The target is cell division protein SepF from Actinomycetes, possibly a single domain of it.

Target sequence: MVKTLHPQSYQDVYYVGDYFRQGNAVVMDLTAMSNAEAIQLVDFAAGLVVGKGGDMDRIAPKVFLLRPPGVEAAAADR

Starting antibody Fv: VH: EVTLKESGPALVKPTQTLTLTCTFSGFSLSYIENAVGWIRQPPGKALEWLANIYSKDDKYYNPSLKNRLTISKDTSKNQVVLTMTNMDPVDTATYYCARLALFTIDVWGQGTMVTVSS VL: DIQMTQSPSSLSASVGDRVTITCLASEDIKKDLAWYQQKPGKAPKLLIYAADELESGVPSRFSGSGSGTDYTLTISSLQPEDFATYYCQQLKTFLLTFGGGTKVEIK

Folding the sequences together gives this model.
Amino acid sequence: MVKTLHPQSYQDVYYVGDYFRQGNAVVMDLTAMSNAEAIQLVDFAAGLVVGKGGDMDRIAPKVFLLRPPGVEAAAADR
Amino acid sequence: EVTLKESGPALVKPTQTLTLTCTFSGFSLSYIENAVGWIRQPPGKALEWLANIYSKDDKYYNPSLKNRLTISKDTSKNQVVLTMTNMDPVDTATYYCARLALFTIDVWGQGTMVTVSS
Amino acid sequence: DIQMTQSPSSLSASVGDRVTITCLASEDIKKDLAWYQQKPGKAPKLLIYAADELESGVPSRFSGSGSGTDYTLTISSLQPEDFATYYCQQLKTFLLTFGGGTKVEIK
């Protein structure tokens, strides 16, 4: 249900999109990416979740949670 | 072009509450990659981070000042407001607002000098 | 929270010198570190992010290095316009902290 991914470059965007479209919540840990590529991946992810009616939370400075529709970010309540 | 501008009083008396407004353009806090923060610098001294507010309204404060700070935003007006209670002469500083572009403060306002004296 | 210790607090150097400024974090910050330049009476300006990534428009004589707790800003050949104060700052956590600053004076 929740998949944690550690993208190394923008090419890993396909895995992020694929897991999310399968209905998984995706944790994107961007600590291994350059900031330039990380910005591009965040822009992709934001568009993806908006297009699917999901949501996106920043749970650490370089870590993001993508939630499919109907999945709540319980950690964000803290 | 991204710009930020601080506005507020130049002079505040001890014990009063300071209210500063950051008005920005060239970006929006409706996007998750953007945040706005406040940093101050007493004359001749180091930079000190005060607070950040993120697009989802998450707020973070310098722990040593947490009791005195409140940050808020109005996304439709492109404004962020900082209040700091119980001002003291040691709080005399230049106050900057700045954009965090995802991972880094990349654009700073020009700063506004706030003097706290009787 | 994470303490940032910057050294030296000041230095004087000649044009053309290699200048090195260090920043020590109280814990591993995993290269989530930025360097800023501030000239007198001006707002700070971003030089380097992610410890070693040069911001667009910044001269190549500036470079950053380091990992874990130890980070370094290097100016390979100091120029007259590099007279400024330099700050490191961590973004490993949501509670940001700056180093104490290093004032660079040109002889």

All structures and binding effects here are computed rather than measured, and may be mistaken.

## Candidate 1: light-chain T93M

For binding to the target, light-chain T93M (numbered sequentially along each chain) is predicted to be detrimental. Thr93, in CDR-L3, only grazes target Pro61. With the longer methionine there, the complex cannot be placed reliably, so the contacts do not explain the loss. The starting design stays.

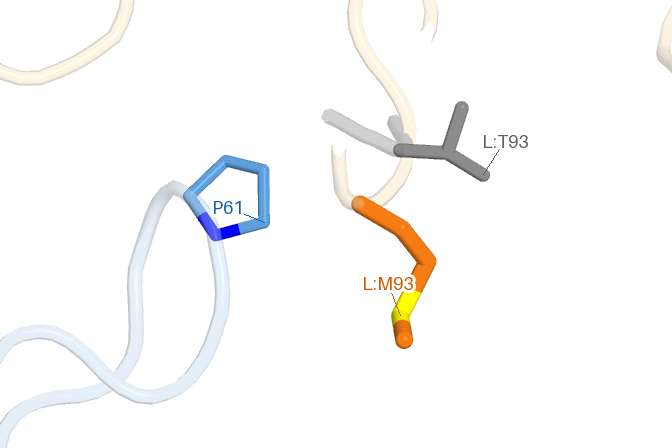
Light-chain T93M near target Pro61, with the variant laid onto the earlier pose, the old side chain gray, the new one orange and the target blue. Each close-up shows one of several predicted models, with close polar atoms joined by dashes; some don't hold up in repeat predictions, and the text doesn't count them.

## Candidate 2: heavy-chain Y54D

With heavy-chain Y54D, predictions suggest the binder may well bind less avidly. Tyr54, in CDR-H2, rests against target Arg58, and the aspartate variant yields no trustworthy binding geometry. Although an acid could in principle pair with arginine, the broad ring probably offers it a better surface from this position. Tyr54 is kept.

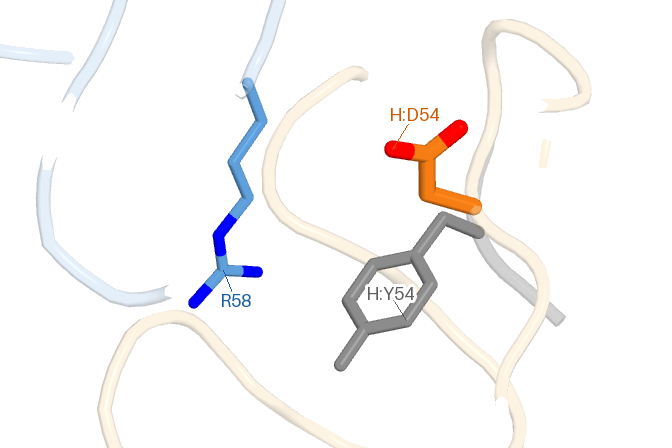
Heavy-chain Y54D beside target Arg58.

## Candidate 3: heavy-chain S55N

With heavy-chain S55N in place, the binder is expected to roughly match the starting design. Neither serine nor asparagine makes a lasting contact with the target from this CDR-H2 position, which fits an exchange of small polar residues having little effect. The swap is not carried forward.

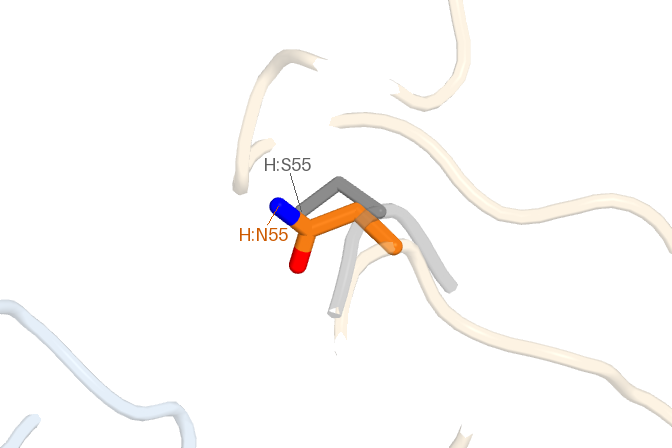
Heavy-chain S55N, with no target residue near enough to draw.

## Candidate 4: heavy-chain E33I

Heavy-chain E33I is predicted to benefit binding. Glu33, in CDR-H1, holds its negative charge close to that of target Asp43. Isoleucine instead settles against Ile39 and Val42 on the target helix, and there is now a backbone hydrogen bond between this position and target Arg58.

Nearby, heavy-chain Tyr31 comes to lie against target Asp43 and hydrogen bonds to it, while heavy-chain Ile32 loses contact with target Asp57 and heavy-chain Leu102 with target Val42. The gain plausibly comes from both relieving repulsion and covering a hydrophobic patch. This becomes the best design so far.

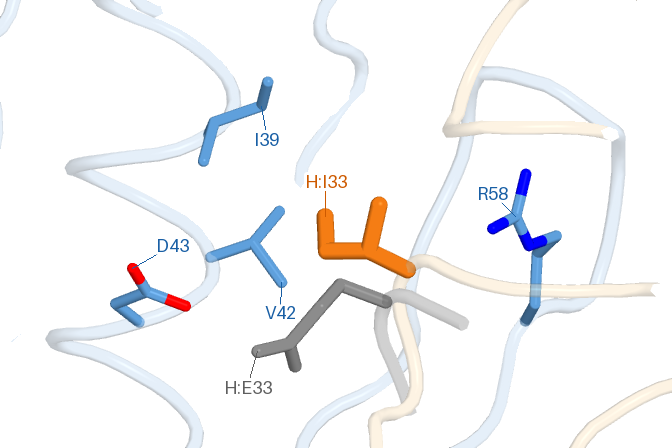
Heavy-chain E33I among target Ile39, Val42, Asp43 and Arg58.

## Candidate 5: light-chain F94L

With light-chain F94L, the binder is expected to bind far less avidly than the best design so far. Phe94, in CDR-L3, lies across target Arg58, Ile59, Ala60 and Pro61, where a strand runs into a loop. The leucine variant has no dependable placement, which suggests that hydrophobicity alone cannot replace the wide, flat ring. Phe94 stays.

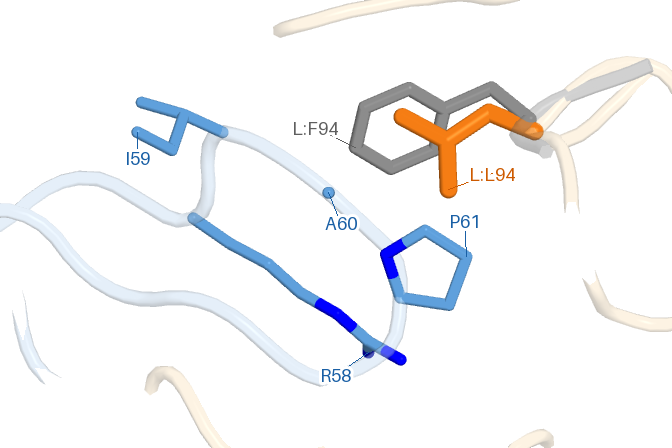
Light-chain F94L along target Arg58, Ile59, Ala60 and Pro61.

## Candidate 6: heavy-chain I32V

With heavy-chain I32V in place, the binder is predicted to underperform the best design so far. Ile32, in CDR-H1, nestles against target Met56 and Phe64 and makes a backbone hydrogen bond to target Arg58. Valine keeps the hydrophobic partners but loses that bond. Heavy-chain Tyr31 also stops packing against target Asp43, as does light-chain Phe94 against target Arg58. The shorter side chain may change how the loops sit, and the swap is dropped.

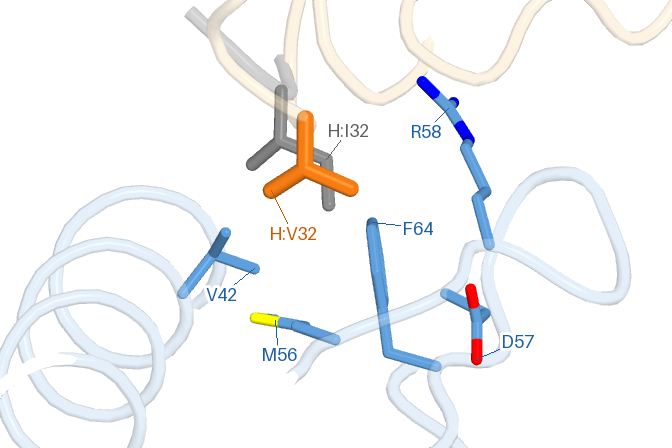
Heavy-chain I32V with target Val42, Met56, Asp57, Arg58 and Phe64.

## Candidate 7: heavy-chain K56N

For modelled binding, heavy-chain K56N is detrimental. Lys56, in CDR-H2, forms salt bridges with target Asp55 and Asp57 and a hydrogen bond to the backbone of target Met56. Asparagine holds no consistent contact, presumably lacking both the reach and the positive charge that suit this acidic strand. Lys56 is retained.

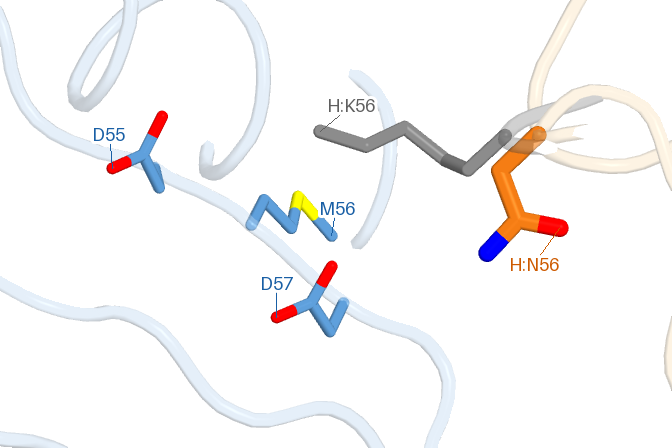
Heavy-chain K56N beside target Asp55, Met56 and Asp57.

## Candidate 8: light-chain T93M with heavy-chain Ile33

With light-chain T93M, now added to the design carrying heavy-chain E33I, the binder may well bind less avidly, according to the prediction. This time the methionine can be placed, and it merely brushes target Pro61, as threonine does. The extra length adds no contact, though why it should cost anything is unclear. Thr93 stays.

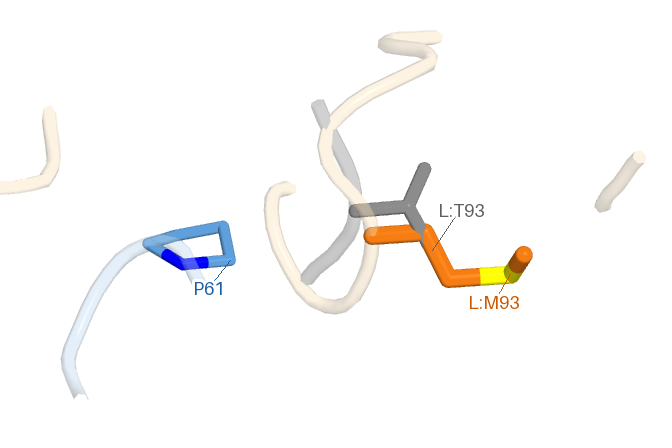
Light-chain T93M next to target Pro61.

## Candidate 9: light-chain D32W

With light-chain D32W in place, computed binding falls short of the best design so far. Asp32, in CDR-L1, sits against target Lys62 and forms a salt bridge with it. Tryptophan spreads over target Thr31, Pro61 and Lys62 but cannot pair with the charge. The wider coverage apparently fails to repay the lost salt bridge or the added bulk, and the swap is set aside.

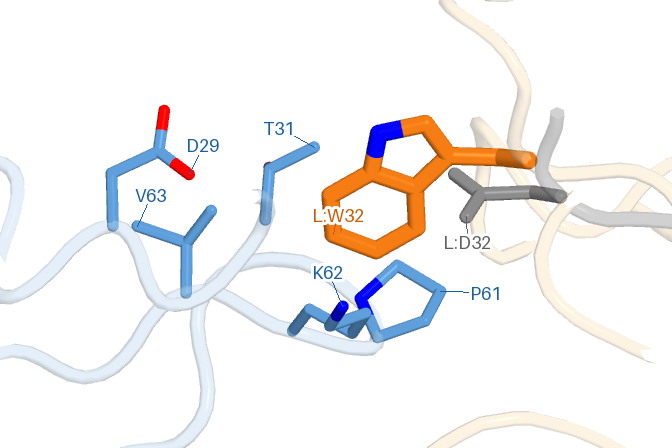
Light-chain D32W with target Asp29, Thr31, Pro61, Lys62 and Val63.

## Candidate 10: heavy-chain I33Y

Heavy-chain I33Y is predicted to harm binding. Tyrosine still meets target Val42 but gives up isoleucine's contact with target Ile39 and the backbone hydrogen bond to target Arg58. Heavy-chain Tyr31 loses its hold on target Asp43, although heavy-chain Ile32 regains contact with target Asp57. A compact branched side chain seems to fit this helix face better than a long aromatic one, and Ile33 remains.

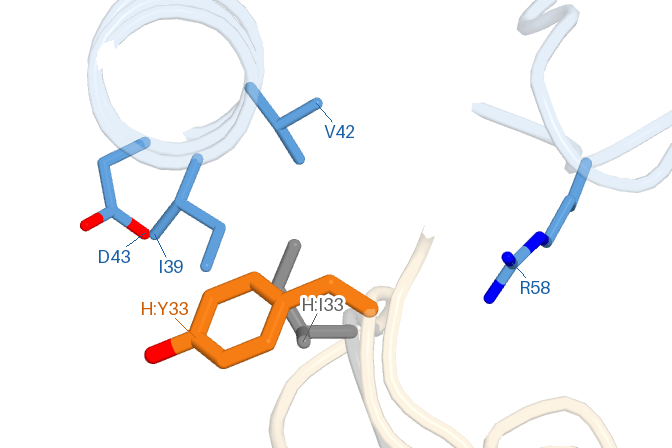
Heavy-chain I33Y among target Ile39, Val42, Asp43 and Arg58.

## Candidate 11: light-chain F94T

With light-chain F94T, the binder is predicted to hold the target far less avidly. The swap removes the ring covering target Arg58 through Pro61, and no reliable bound arrangement emerges. Since small, polar threonine and hydrophobic leucine both bring large losses, the size and shape of phenylalanine are probably what matter. Phe94 is kept.

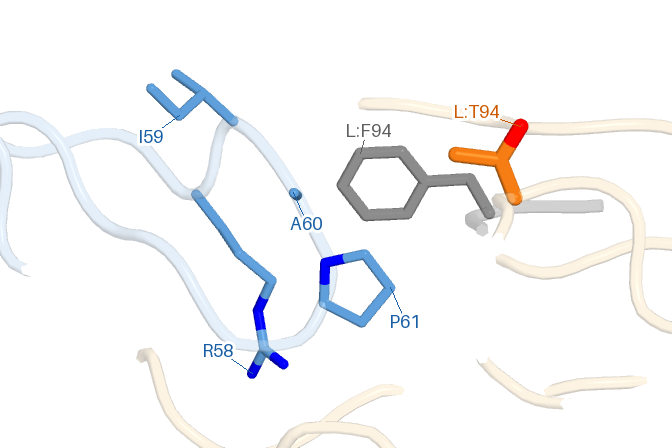
Light-chain F94T laid onto the earlier pose, with target Arg58, Ile59, Ala60 and Pro61.

## Candidate 12: heavy-chain F103D

With heavy-chain F103D in place, the binder is expected to outperform the best design so far. Phe103, in CDR-H3, leans on target Asn35, Ala38 and Lys62. Aspartate instead forms a salt bridge with target Arg58, lies against target Pro61 and accepts a hydrogen bond from the backbone of target Lys62.

Its neighbors take over at target Asn35, which heavy-chain Leu102 now touches and heavy-chain Thr104 engages through a hydrogen bond. In exchange, heavy-chain Ile33 and Leu102 lose their backbone hydrogen bonds to target Arg58, and light-chain Asp32 no longer rests on target Lys62. The new polar interactions appear to outweigh these losses. The swap is carried forward with heavy-chain E33I.

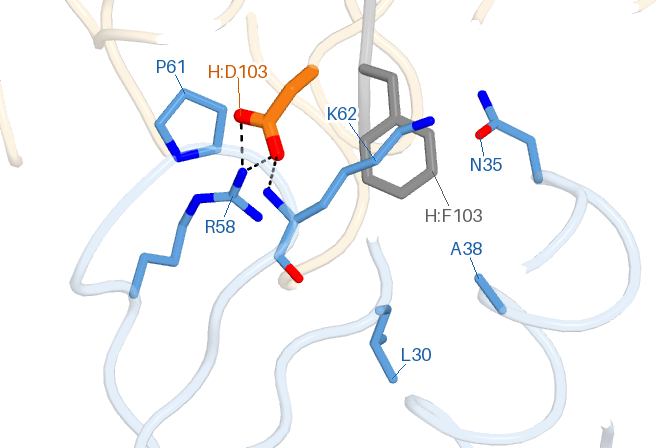
Heavy-chain F103D with target Leu30, Asn35, Ala38, Arg58, Pro61 and Lys62.

## Candidate 13: light-chain D32L

For binding to the target, light-chain D32L is computed to be beneficial. In the design with heavy-chain Asp103, light-chain Asp32 has no salt bridge to target Lys62 and only skims target Thr31. Leucine makes fuller contact with that threonine, and light-chain Phe94 picks up contact with target Arg58.

An unpaired charge is costly to shield from water, which may explain why a medium-sized hydrophobic residue helps. The earlier tryptophan was bulkier and replaced an aspartate that still had a partner, so size and context cannot be separated. Leu32 joins the best design so far.

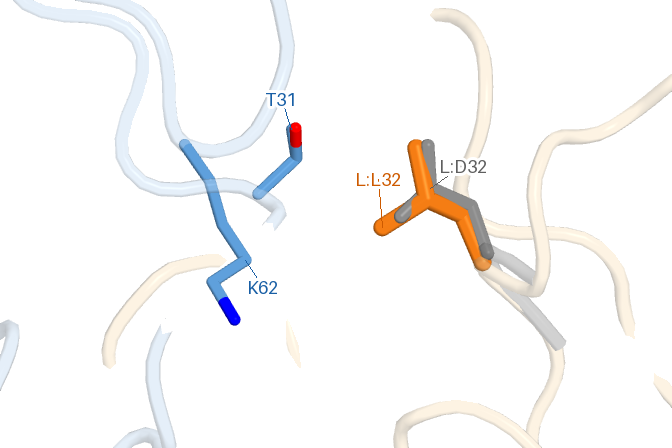
Light-chain D32L near target Thr31 and Lys62.

## Candidate 14: light-chain L91S

With light-chain L91S, the prediction is that the binder may well bind much as before. Leucine and serine at this CDR-L3 position each make only glancing contact with target Pro61, so the side chain seems to contribute little to the interface. Leu91 is left in place.

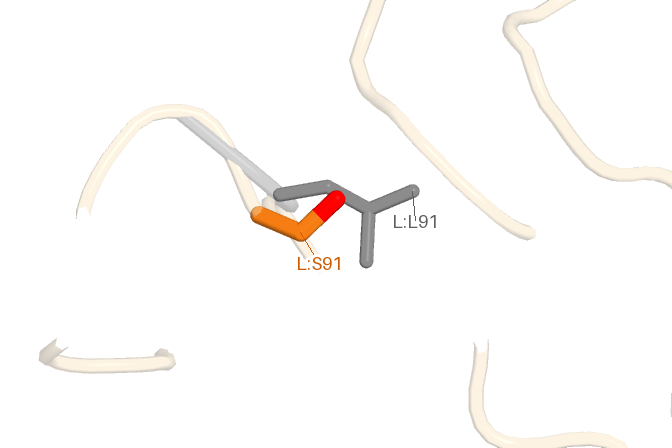
Light-chain L91S, with no target residue close enough to show.

## Candidate 15: light-chain Y49W

With light-chain Y49W in place, the binder trails the best design so far in predicted binding. Tyr49 is a framework residue that lies against target Asn35, and tryptophan does the same. The larger ring may fit less comfortably, but the contacts reveal no cause. Tyr49 stays.

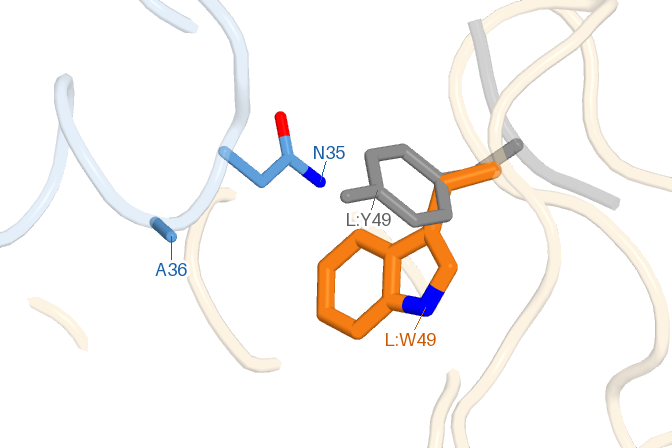
Light-chain Y49W beside target Asn35 and Ala36.

## Candidate 16: heavy-chain T104N

Heavy-chain T104N is predicted to be about neutral for binding. Thr104, in CDR-H3, hydrogen bonds to target Asn35, whereas asparagine only brushes target Asn35 and Lys62. That bond is apparently worth little, perhaps because water can satisfy the same groups. The swap is not adopted.

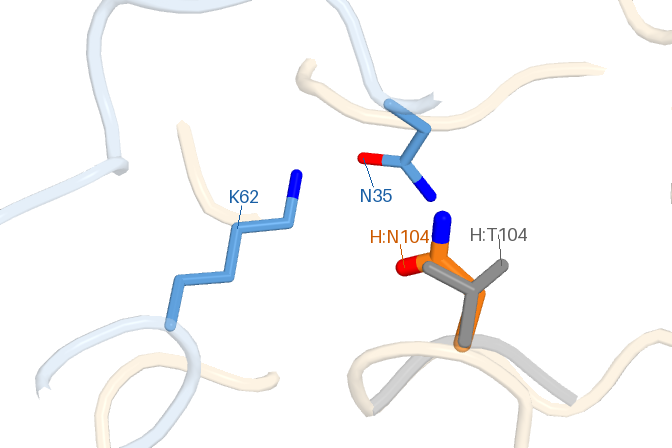
Heavy-chain T104N near target Asn35 and Lys62.

## Candidate 17: light-chain T93W

With light-chain T93W, the binder is expected to bind less avidly. Despite its size, tryptophan makes the same marginal contact with target Pro61 as threonine, and heavy-chain Ile32 loses its backbone hydrogen bond to target Arg58. Together with the methionine results, this suggests that bulk here disturbs the fit without adding useful contact. Thr93 is retained.

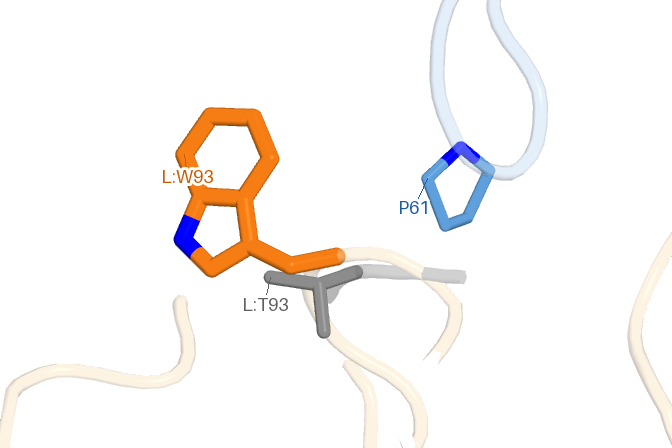
Light-chain T93W next to target Pro61.

## Candidate 18: heavy-chain I32S

With heavy-chain I32S in place, the binder is predicted to underperform the best design so far. Serine preserves the backbone hydrogen bond to target Arg58 but loses the hydrophobic contact with target Met56 and Phe64. Valine shows the reverse pattern, so isoleucine's advantage may be that it supports both. Ile32 is kept.

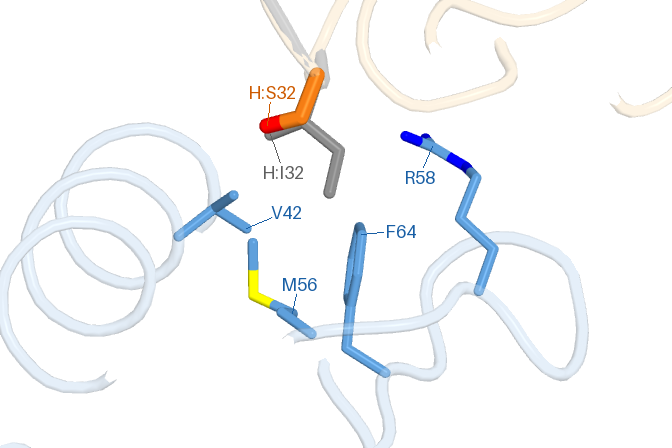
Heavy-chain I32S with target Val42, Met56, Arg58 and Phe64.

## The resulting design and what SepF favors

The best design overall carries heavy-chain E33I and F103D with light-chain D32L. It is predicted to bind far better than the starting design, and its interface is modelled with confidence.

Final sequence: VH: EVTLKESGPALVKPTQTLTLTCTFSGFSLSYIINAVGWIRQPPGKALEWLANIYSKDDKYYNPSLKNRLTISKDTSKNQVVLTMTNMDPVDTATYYCARLALDTIDVWGQGTMVTVSS VL: DIQMTQSPSSLSASVGDRVTITCLASEDIKKLLAWYQQKPGKAPKLLIYAADELESGVPSRFSGSGSGTDYTLTISSLQPEDFATYYCQQLKTFLLTFGGGTKVEIK

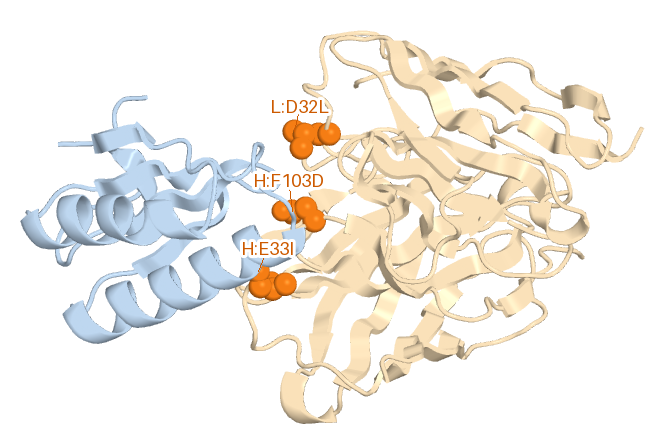
The whole final complex, with the target pale blue, the binder pale orange and the side chains that differ from the start as orange spheres.

The predictions favor closely fitted hydrophobic side chains in CDR-H1 and CDR-L3: heavy-chain Ile32 on target Met56 and Phe64, heavy-chain Ile33 on target Ile39 and Val42, and the ring of light-chain Phe94 across target Arg58 to Pro61. Replacing that ring brings the largest predicted losses. Heavy-chain Leu102, which spans the target's helix and Phe64, and heavy-chain Tyr31, which bonds to target Asp43, also sit in the interface, but neither is tested by a swap.

Charge is favored where it has a partner, with heavy-chain Lys56 facing target Asp55 and Asp57 and heavy-chain Asp103 facing target Arg58. Once heavy-chain Asp103 is present, leucine is preferred to aspartate at light-chain position 32, beside target Thr31. Tyrosine remains the better of the residues tried at heavy-chain position 54 and light-chain position 49, while heavy-chain positions 55 and 104 and light-chain position 91 tolerate their swaps without gain.

The predictions argue against an acid at heavy-chain position 33, near target Asp43, and against shrinking heavy-chain Ile32 or light-chain Phe94. They also disfavor the bulkier residues tried at heavy-chain position 33 and light-chain positions 32, 49 and 93. On this surface, matching shape and pairing charges appear to count for more than adding size.